# Mutations in an antibody Fv against a YaiI/YqxD family protein

The target is a YaiI/YqxD family protein from Amphibacillus.

Target sequence: MLIYVDGDACPVVNEVIETAAQFSLKVVIVKSYAHYSITAYPEHVKEVYLDRSREAVDYRILSLMDKGDIVVTQDYGLAALVLQKSGHAISPRGFQYNQDNIERLLASRHQSAQIRRQGGRTKGPKPFSNTDKTQLIMQFTKLIQSL

Starting heavy (HC) and light (LC) chains, each numbered sequentially: VH: QVQLQQSGADLVRPGASVKLSCTASGFTFTKSYIHWVKQRPEQGLEWIGRISPRSGVTKYAPKFQDKATLTADTSSNTAYLQLSSLTSEDTAVYYCGRHPYFYSWGQGTTLTVSS VL: DIVMTQSQKLMSTSVGDRVSITCKASQIVYIWIAWYQQKPGQSPKPLIYLATVRQTGVPDRFTGSGSGTDFTLTINNVQSDDLADYFCLQYNLRSSTFGAGTKLELK

The two are predicted to dock like this:
């Protein structure tokens, strides 16, 4: 079982790395070269860089992951595809995606995009806080324990 | 029923080496770190290190890096703590524990180093 | 390394009292804190993990609280069976560090 993270977008990469280590799980950080870093990650972390001319991070994560793997993502579209591939998906705020909630989340995204094309407004996401990080640690740990 | 069964009490001479055992049952041995902890009378608990039974990868506290050697045998579901060059400072109770959270502890092994 | 400080080495109490045992980390540890009970001649018994989550079989009169650096184990309605040593533990990727312990004894 591996843990995949979008290194360009995930605000809780360090919390994922630390939690995964406590269960002897490896983390794969997928990111573009635009987010290249000389950060020294622990031995259980692997970085995968994209060729900027060929792939989005989402497609690379899907190509690398297997059944039973966990993906941390805010993107409802990626979460849906992970679930279709018999993976597990959790948001950086600790919300677990499943077959029951994913269809409603995708419908909400479509409605929000339609409202914006018509000049309307939708509520944006809140900034990340220490409470959000604590919620992720709790819920991600519980997800791992259930598997 | 998760169990960590440790070897019995041991009495050894200074300068010798000893190998303490911790046999696991009731969980998948290769999916957990096994941790080792030292406790002396009137002193707290000291973390010695951990081992991944699957990979054999170890991590030691700096104090124990030249004192302790952790190994594991997946065919017998047993983790080992070897202590070398024994002194009276090594007289203690030694516990093994299953990660995460040390929610499963062995019963402890009392080691006495006596001249 | 992270230092875990339990400033109270000894606490005297009576059956039925409410007791709070504190533990402070030298660095932020979020909620990676566990609590243990130990009686003479016994191995440590787990009580709490993730700062607040009780282990299976632990009575609900034991509660954990805190996040970041300051953590508390509260024992409500102390029973004679609760007289023991109590240790906090931080458990992150790199190492584990125990507090020095707090002994709870009867007045």
């Amino acid at each position: 079982m591996l843990i995949y993270v979008d290194g360009d977008a995930c605000p809780v990469v360090n919390e994922v790395i630390e939690t995964a280590a406590q269960f002897s799980l490896k983390v794969v950080i997928v990111k573009s070269y635009a987010h290249y870093s000389i950060t020294a990650y622990p031995e259980h972390v692997k970085e995968v860089y994209l060729d900027r001319s060929r792939e989005a991070v989402d497609y690379r994560i899907l190509s690398l992951m297997d059944k039973g793997d966990i993906v941390v993502t805010q993107d409802y579209g990626l979460a849906a595809l992970v679930l279709q591939k018999s993976g597990h998906a959790i948001s950086p705020r600790g919300f677990q995606y499943n077959q029951d909630n994913i269809e409603r989340l995708l419908a909400s995204r479509h409605q929000s995009a339609q409202i914006r094309r018509q000049g309307g407004r939708t509520k944006g996401p809140k900034p990340f806080s220490n409470t959000d990080k604590t919620q992720l640690i709790m819920q991600f740990t519980k997800l791992i324990q259930s598997l | 029923q998760v169990q960590l069964q440790q070897s019995g009490a041991d009495l050894v001479r200074p300068g010798a080496s000893v190998k303490l055992s911790c046999t696991a049952s009731g969980f998948t041995f290769t999916k957990s770190y096994i941790h080792w902890v030292k406790q002396r009378p009137e002193q707290g608990l000291e973390w010695i290190g951990r081992i991944s039974p699957r990979s054999g990868v170890t991590k030691y506290a700096p104090k124990f890096q030249d004192k302790a050697t952790l190994t594991a045998d997946t065919s017998s579901n047993t983790a080992y703590l070897q202590l070398s060059s024994l002194t009276s400072e090594d007289t203690a109770v030694y516990y093994c524990g299953r990660h995460p959270y040390f929610y499963s502890w062995g019963q402890g092994t009392t080691l006495t180093v006596s001249s | 390394d992270i230092v875990m400080t339990q400033s109270q080495k000894l606490m005297s109490t009576s059956v039925g009292d409410r007791v709070s045992i504190t533990c402070k980390a030298s660095q932020i540890v979020y909620i990676w804190i566990a609590w243990y009970q130990q009686k003479p001649g016994q191995s440590p018994k787990p009580l709490i993990y993730l700062a607040t989550v009780r282990q299976t079989g632990v009575p609900d009169r034991f509660t954990g609280s805190g996040s970041g650096t300051d953590f508390t184990l509260t024992i409500n309605n102390v029973q004679s069976d609760d007289l023991a040593d109590y240790f906090c533990l931080q458990y992150n990727l790199r190492s584990s560090t125990f507090g020095a312990g707090t002994k709870l004894e009867l007045k």

All structures and outcomes here come from comparing computer predictions of the interface, not from measurement.

## Design 1: HC K to W at position 31

Changing K to W at HC position 31 ranks worse than the starting Fv, which remains the template. HC K31 only grazes target F23, and the tryptophan variant cannot be placed reliably, so contacts do not explain the loss.

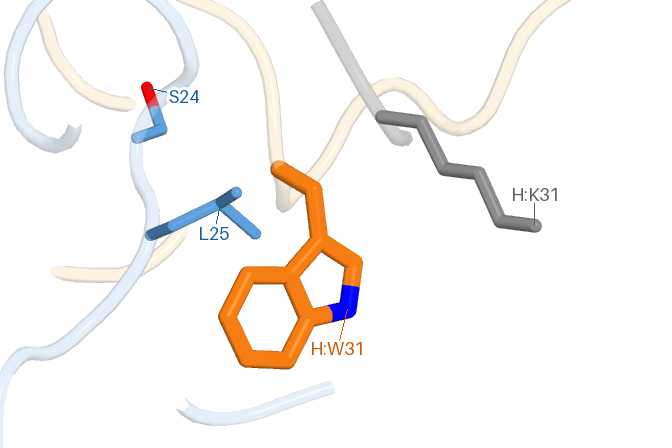
HC K to W at position 31 near target S24 and L25, with the old side chain gray, the new one orange and target residues blue. In every panel, a dashed line is a polar contact in that particular model; the text counts only contacts that most of the models share.

## Design 2: HC Y to R at position 33

With Y to R at HC position 33, computed binding goes down, and the mutation is dropped. HC Y33 rests against target S24, while the arginine variant has no dependable pose. A long, charged side chain may suit this site poorly.

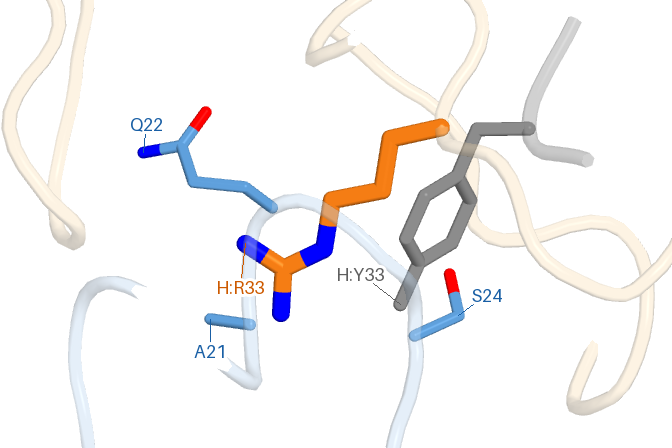
HC Y to R at position 33, with target A21, Q22 and S24.

## Design 3: LC N to R at position 92

N to R at LC position 92 gives a large predicted gain and becomes the template. In CDR-L3, LC N92 just brushes target E18 and Q22, whereas the longer, positive arginine forms a salt bridge with E18. That pairing apparently outweighs what neighboring LC L93 gives up: a backbone hydrogen bond to target E18 and packing against P42 and H44.

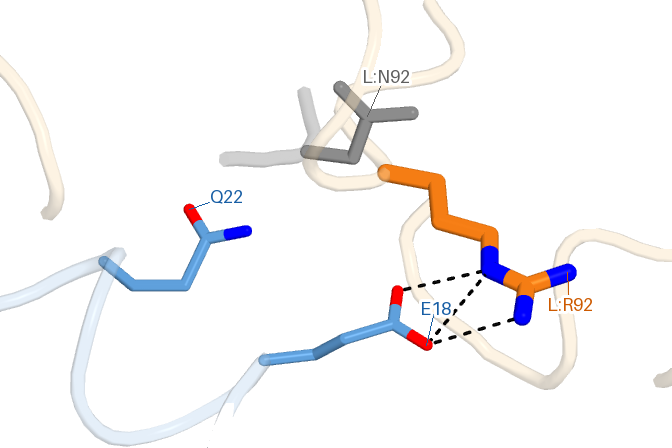
LC N to R at position 92, with target E18 and Q22.

## Design 4: HC S to K at position 55

S to K at HC position 55 ranks about the same and is not kept. The CDR-H2 serine hardly reaches target E43. Lysine forms a salt bridge with it but also approaches positive target K26, and HC V57 loses contact with E43. The attraction and these costs may cancel.

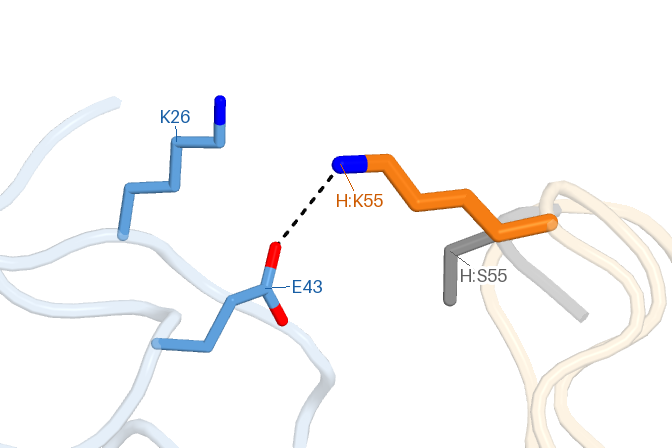
HC S to K at position 55, with target K26 and E43.

## Design 5: LC Y to K at position 30

The calculation strongly disfavors Y to K at LC position 30, so tyrosine stays. In the template, this CDR-L1 ring lies against target K133 and I137. Lysine would remove the aromatic surface and bring a like charge near K133, though the variant's uncertain pose leaves that explanation tentative.

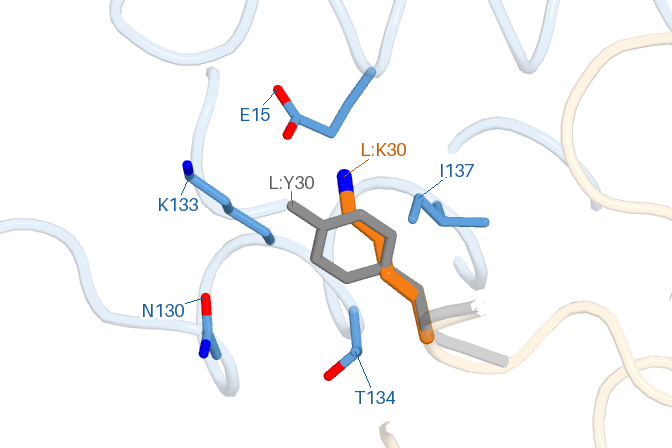
LC Y to K at position 30, laid onto the template's pose, with target E15, N130, K133, T134 and I137.

## Design 6: LC R to F at position 94

Predicted affinity increases with R to F at LC position 94, and the template takes the mutation. The CDR-L3 arginine has no consistent partner on the target. Phenylalanine settles against target A21, P42 and H44, a patch whose small nonpolar groups and rings plausibly suit an aromatic side chain.

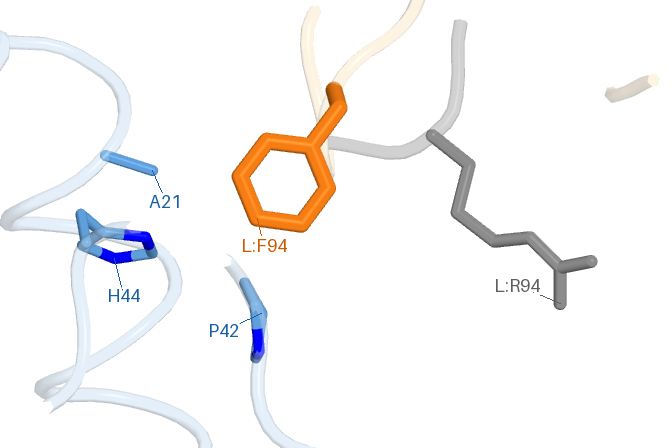
LC R to F at position 94, with target A21, P42 and H44.

## Design 7: LC W to Y at position 32

W to Y at LC position 32 ranks worse and is set aside. The CDR-L1 tryptophan spans target E18 and I137. Tyrosine keeps I137 and hydrogen bonds to target T19, while LC I28 gains contact with target N130. These additions apparently do not repay losing the broader ring and its packing against E18.

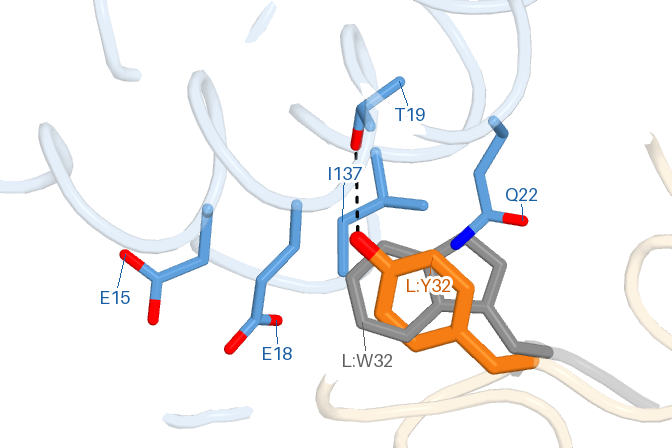
LC W to Y at position 32, with target E15, E18, T19, Q22 and I137.

## Design 8: LC W to F at position 32

W to F at LC position 32 brings a large predicted loss, so tryptophan remains. Phenylalanine retains target I137 but exchanges E18 for Q22, and LC Y30 loses target N130. It has neither tryptophan's breadth nor tyrosine's hydroxyl, suggesting that both ring size and a hydrogen bond donor matter here.

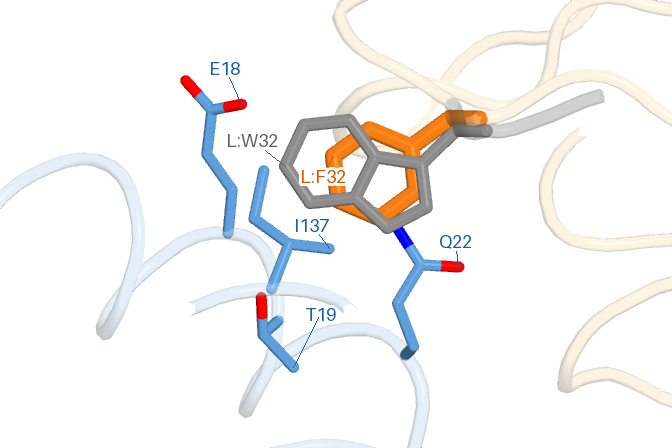
LC W to F at position 32, with target E18, T19, Q22 and I137.

## Design 9: LC Y to W at position 49 and R to N at position 92

Combining LC Y to W at position 49 with LC R to N at position 92 ranks far worse, and neither is kept. In the framework, LC W49 adds packing against target F23 and T141 but lacks tyrosine's hydrogen bond to Q145. LC N92 gives up the salt bridge to target E18.

Elsewhere, HC S52 and S55 gain hydrogen bonds to target E43, while LC Y91 loses its backbone bond to target Q22. Design 3 makes the reversal at position 92 a likely contributor, but the effect of LC W49 alone is unknown.

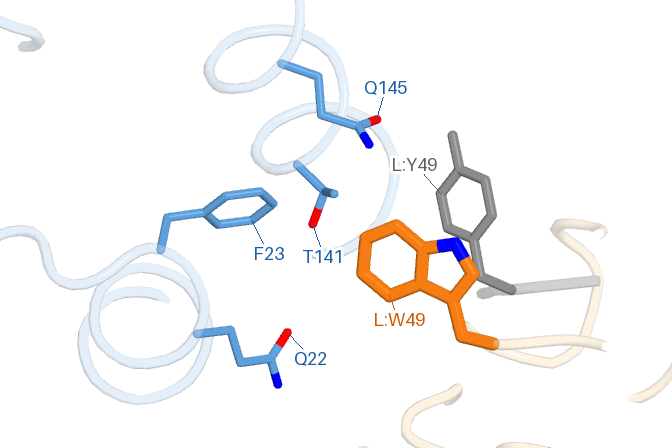
LC Y to W at position 49, with target Q22, F23, T141 and Q145.

## Design 10: HC Y to V at position 33

Computed binding goes up with Y to V at HC position 33, making this the template. The CDR-H1 tyrosine contacts target A21, Q22 and S24 and hydrogen bonds to the A21 backbone. Valine instead meets target F23, and the pose shifts. HC K31 now reaches target Q145 and S146, although contacts such as HC V57 with target E43 disappear. A compact, nonpolar side chain may let the Fv seat more favorably.

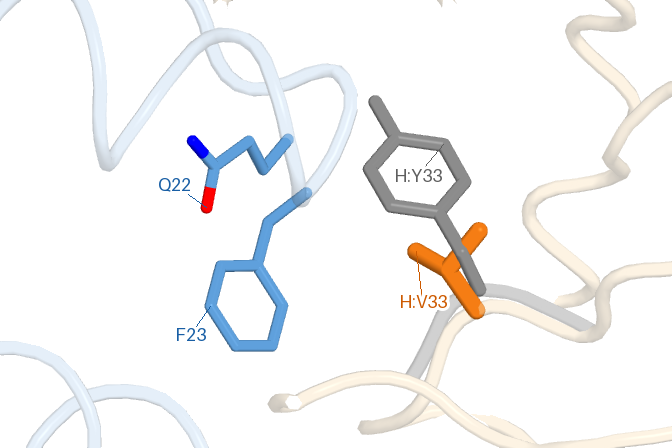
HC Y to V at position 33, with the old binder laid onto the new pose beside target Q22 and F23.

## Design 11: HC P to T at position 100

Predicted affinity decreases sharply with P to T at HC position 100, so proline is retained. The CDR-H3 proline fits against target F23, T141 and Q145, while threonine merely skims Q22. HC K31 also loses target Q145 and S146, and new contacts from HC Y101 and LC I31 do not compensate. Proline probably provides both nonpolar surface and a constrained loop shape.

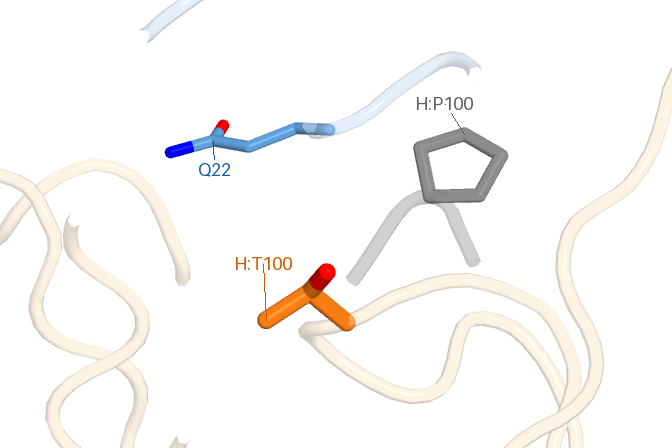
HC P to T at position 100, with the old binder laid onto the new pose beside target Q22.

## Design 12: LC W to N at position 32 and R to Y at position 92

LC W to N at position 32 with LC R to Y at position 92 is strongly disfavored by the calculation, and the template stands. There, LC W32 hydrogen bonds to target E18 and covers E18, T19, Q22 and I137, while LC R92 supplies the salt bridge to E18. The variant yields no trustworthy pose. Losing the broad ring and the charge probably hurts, but their shares cannot be separated.

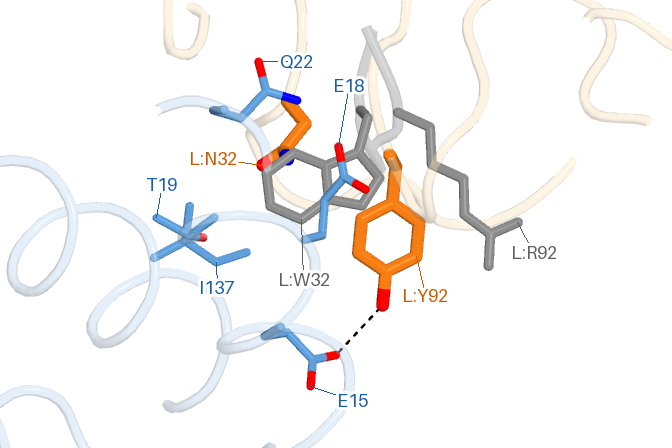
LC W to N at position 32 and R to Y at position 92, with target E15, E18, T19, Q22 and I137.

## Design 13: HC V to I at position 57 and H to F at position 99

HC V to I at position 57 plus HC H to F at position 99 leaves computed binding about level, and neither is adopted. Isoleucine contacts target S24, as valine does. HC H99 hydrogen bonds to target Q22 and lies against Q22 and F23, whereas phenylalanine finds no lasting contact. At target E18, LC L93 gains a backbone hydrogen bond and LC W32 loses its hydrogen bond. The contacts do not clearly explain the even result.

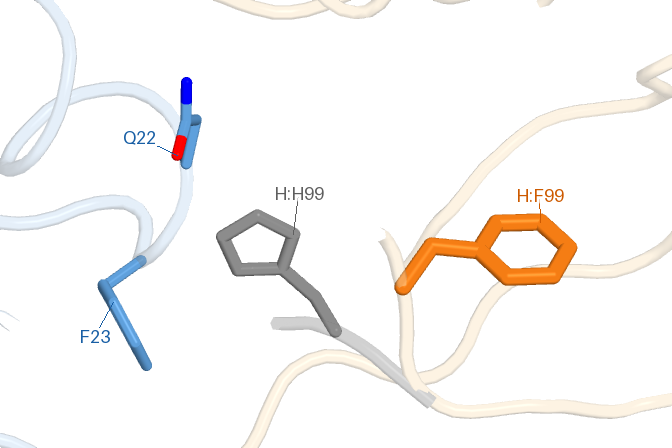
HC H to F at position 99, with target Q22 and F23.

## Design 14: HC S to D at position 55 and LC S to W at position 96

HC S to D at position 55 with LC S to W at position 96 ranks better, and both enter the template. Before and after, HC position 55 only grazes target S24, and LC position 96 makes no consistent target contact.

Elsewhere, HC R98 and the HC T28 backbone gain hydrogen bonds to target Q145, HC Y101 meets target M138, and HC K31 leaves target Q145 and S146. The benefit may be indirect, and neither mutation can be credited alone.

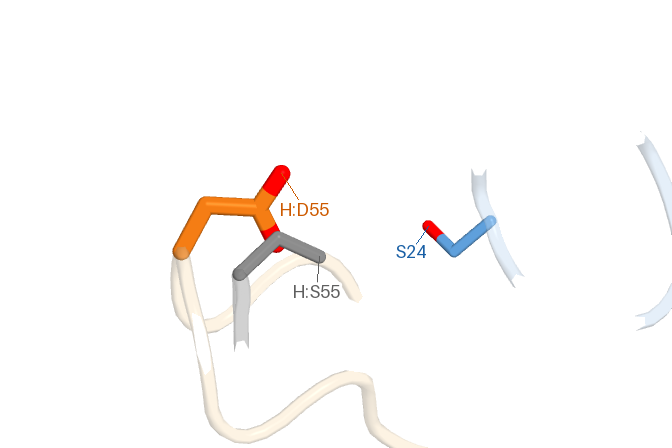
HC S to D at position 55, with target S24.

## Design 15: HC S to D at position 32

S to D at HC position 32 is a predicted loss and is discarded. Both side chains scarcely touch target Q145, and aspartate also brushes F23. However, HC T28 and R98 lose their hydrogen bonds to Q145, as does LC Y30 to target E15. Added charge in CDR-H1 may disturb the nearby polar network.

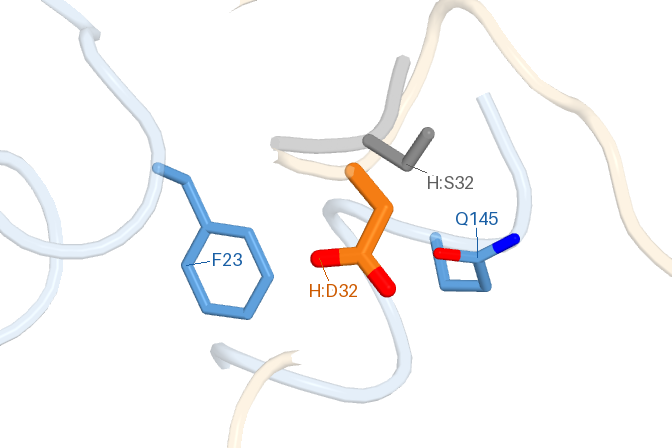
HC S to D at position 32, with target F23 and Q145.

## Design 16: LC Y to S at position 91

Computed binding goes down steeply with Y to S at LC position 91, so the template is unchanged. Serine preserves the backbone hydrogen bond to target Q22 but loses the ring's packing there. Hydrogen bonds from HC H99 to Q22 and from HC T28 and R98 to target Q145 also vanish, suggesting that the ring helps position both chains.

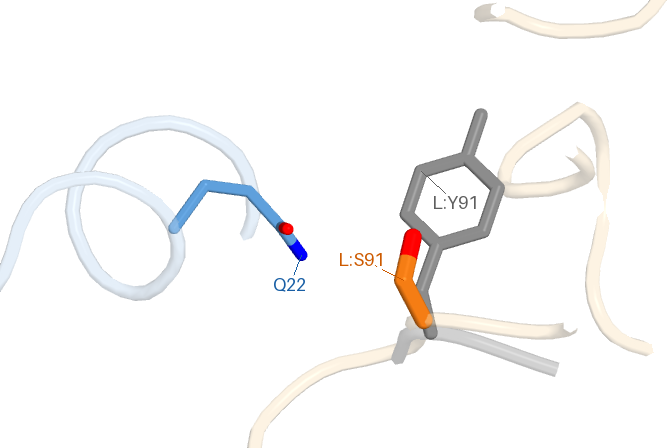
LC Y to S at position 91, with target Q22.

## Design 17: HC K to Q at position 59

Predicted affinity is essentially unchanged by K to Q at HC position 59, and lysine stays. The CDR-H2 lysine forms a salt bridge with target E43, while glutamine has no stable contact. That bridge seems to contribute little overall.

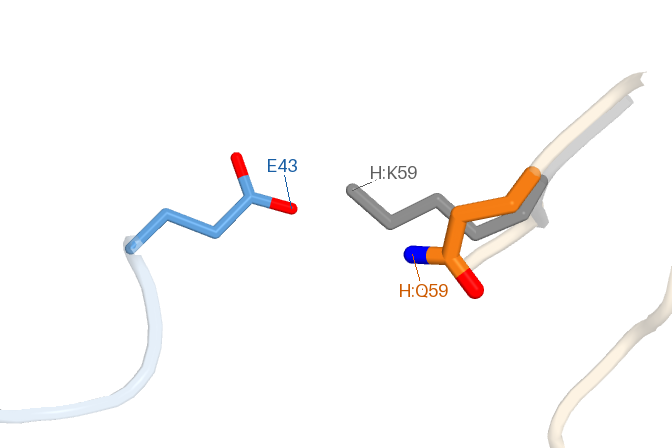
HC K to Q at position 59, with target E43.

## The final design

The best design is design 14, which ranks far better than the start and has a confidently predicted interface. Its HC carries Y to V at position 33 and S to D at position 55. Its LC carries N to R at position 92, R to F at position 94 and S to W at position 96.

Final sequence: VH: QVQLQQSGADLVRPGASVKLSCTASGFTFTKSVIHWVKQRPEQGLEWIGRISPRDGVTKYAPKFQDKATLTADTSSNTAYLQLSSLTSEDTAVYYCGRHPYFYSWGQGTTLTVSS VL: DIVMTQSQKLMSTSVGDRVSITCKASQIVYIWIAWYQQKPGQSPKPLIYLATVRQTGVPDRFTGSGSGTDFTLTINNVQSDDLADYFCLQYRLFSWTFGAGTKLELK

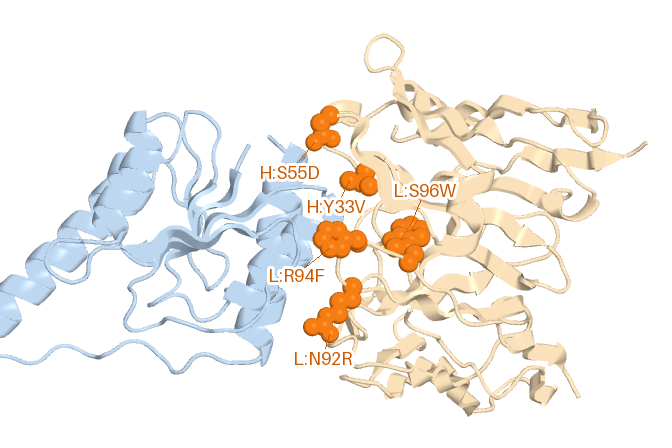
The final complex, with the target pale blue, the binder pale orange and side chains that differ from the start as orange spheres.

## What the predictions favor

Around the target helix bearing E18 and Q22, the predictions favor arginine at LC 92 for the salt bridge, tryptophan at LC 32, and tyrosines at LC 30 and 91. Phenylalanine at LC 94 extends the interface over target A21, P42 and H44. Near target F23, they favor compact valine at HC 33 and proline at HC 100, with hydrogen bonds to target Q145 preserved. HC D55 and LC W96 are supported only as a pair.

The predictions argue against smaller side chains at LC 32 or 91, removing the arginine at LC 92, and tryptophan at HC 31. They also disfavor lysine at LC 30, aspartate at HC 32 and arginine at HC 33. Positive charge appears best spent on target E18, since adding or removing a salt bridge to target E43 leaves computed binding about the same.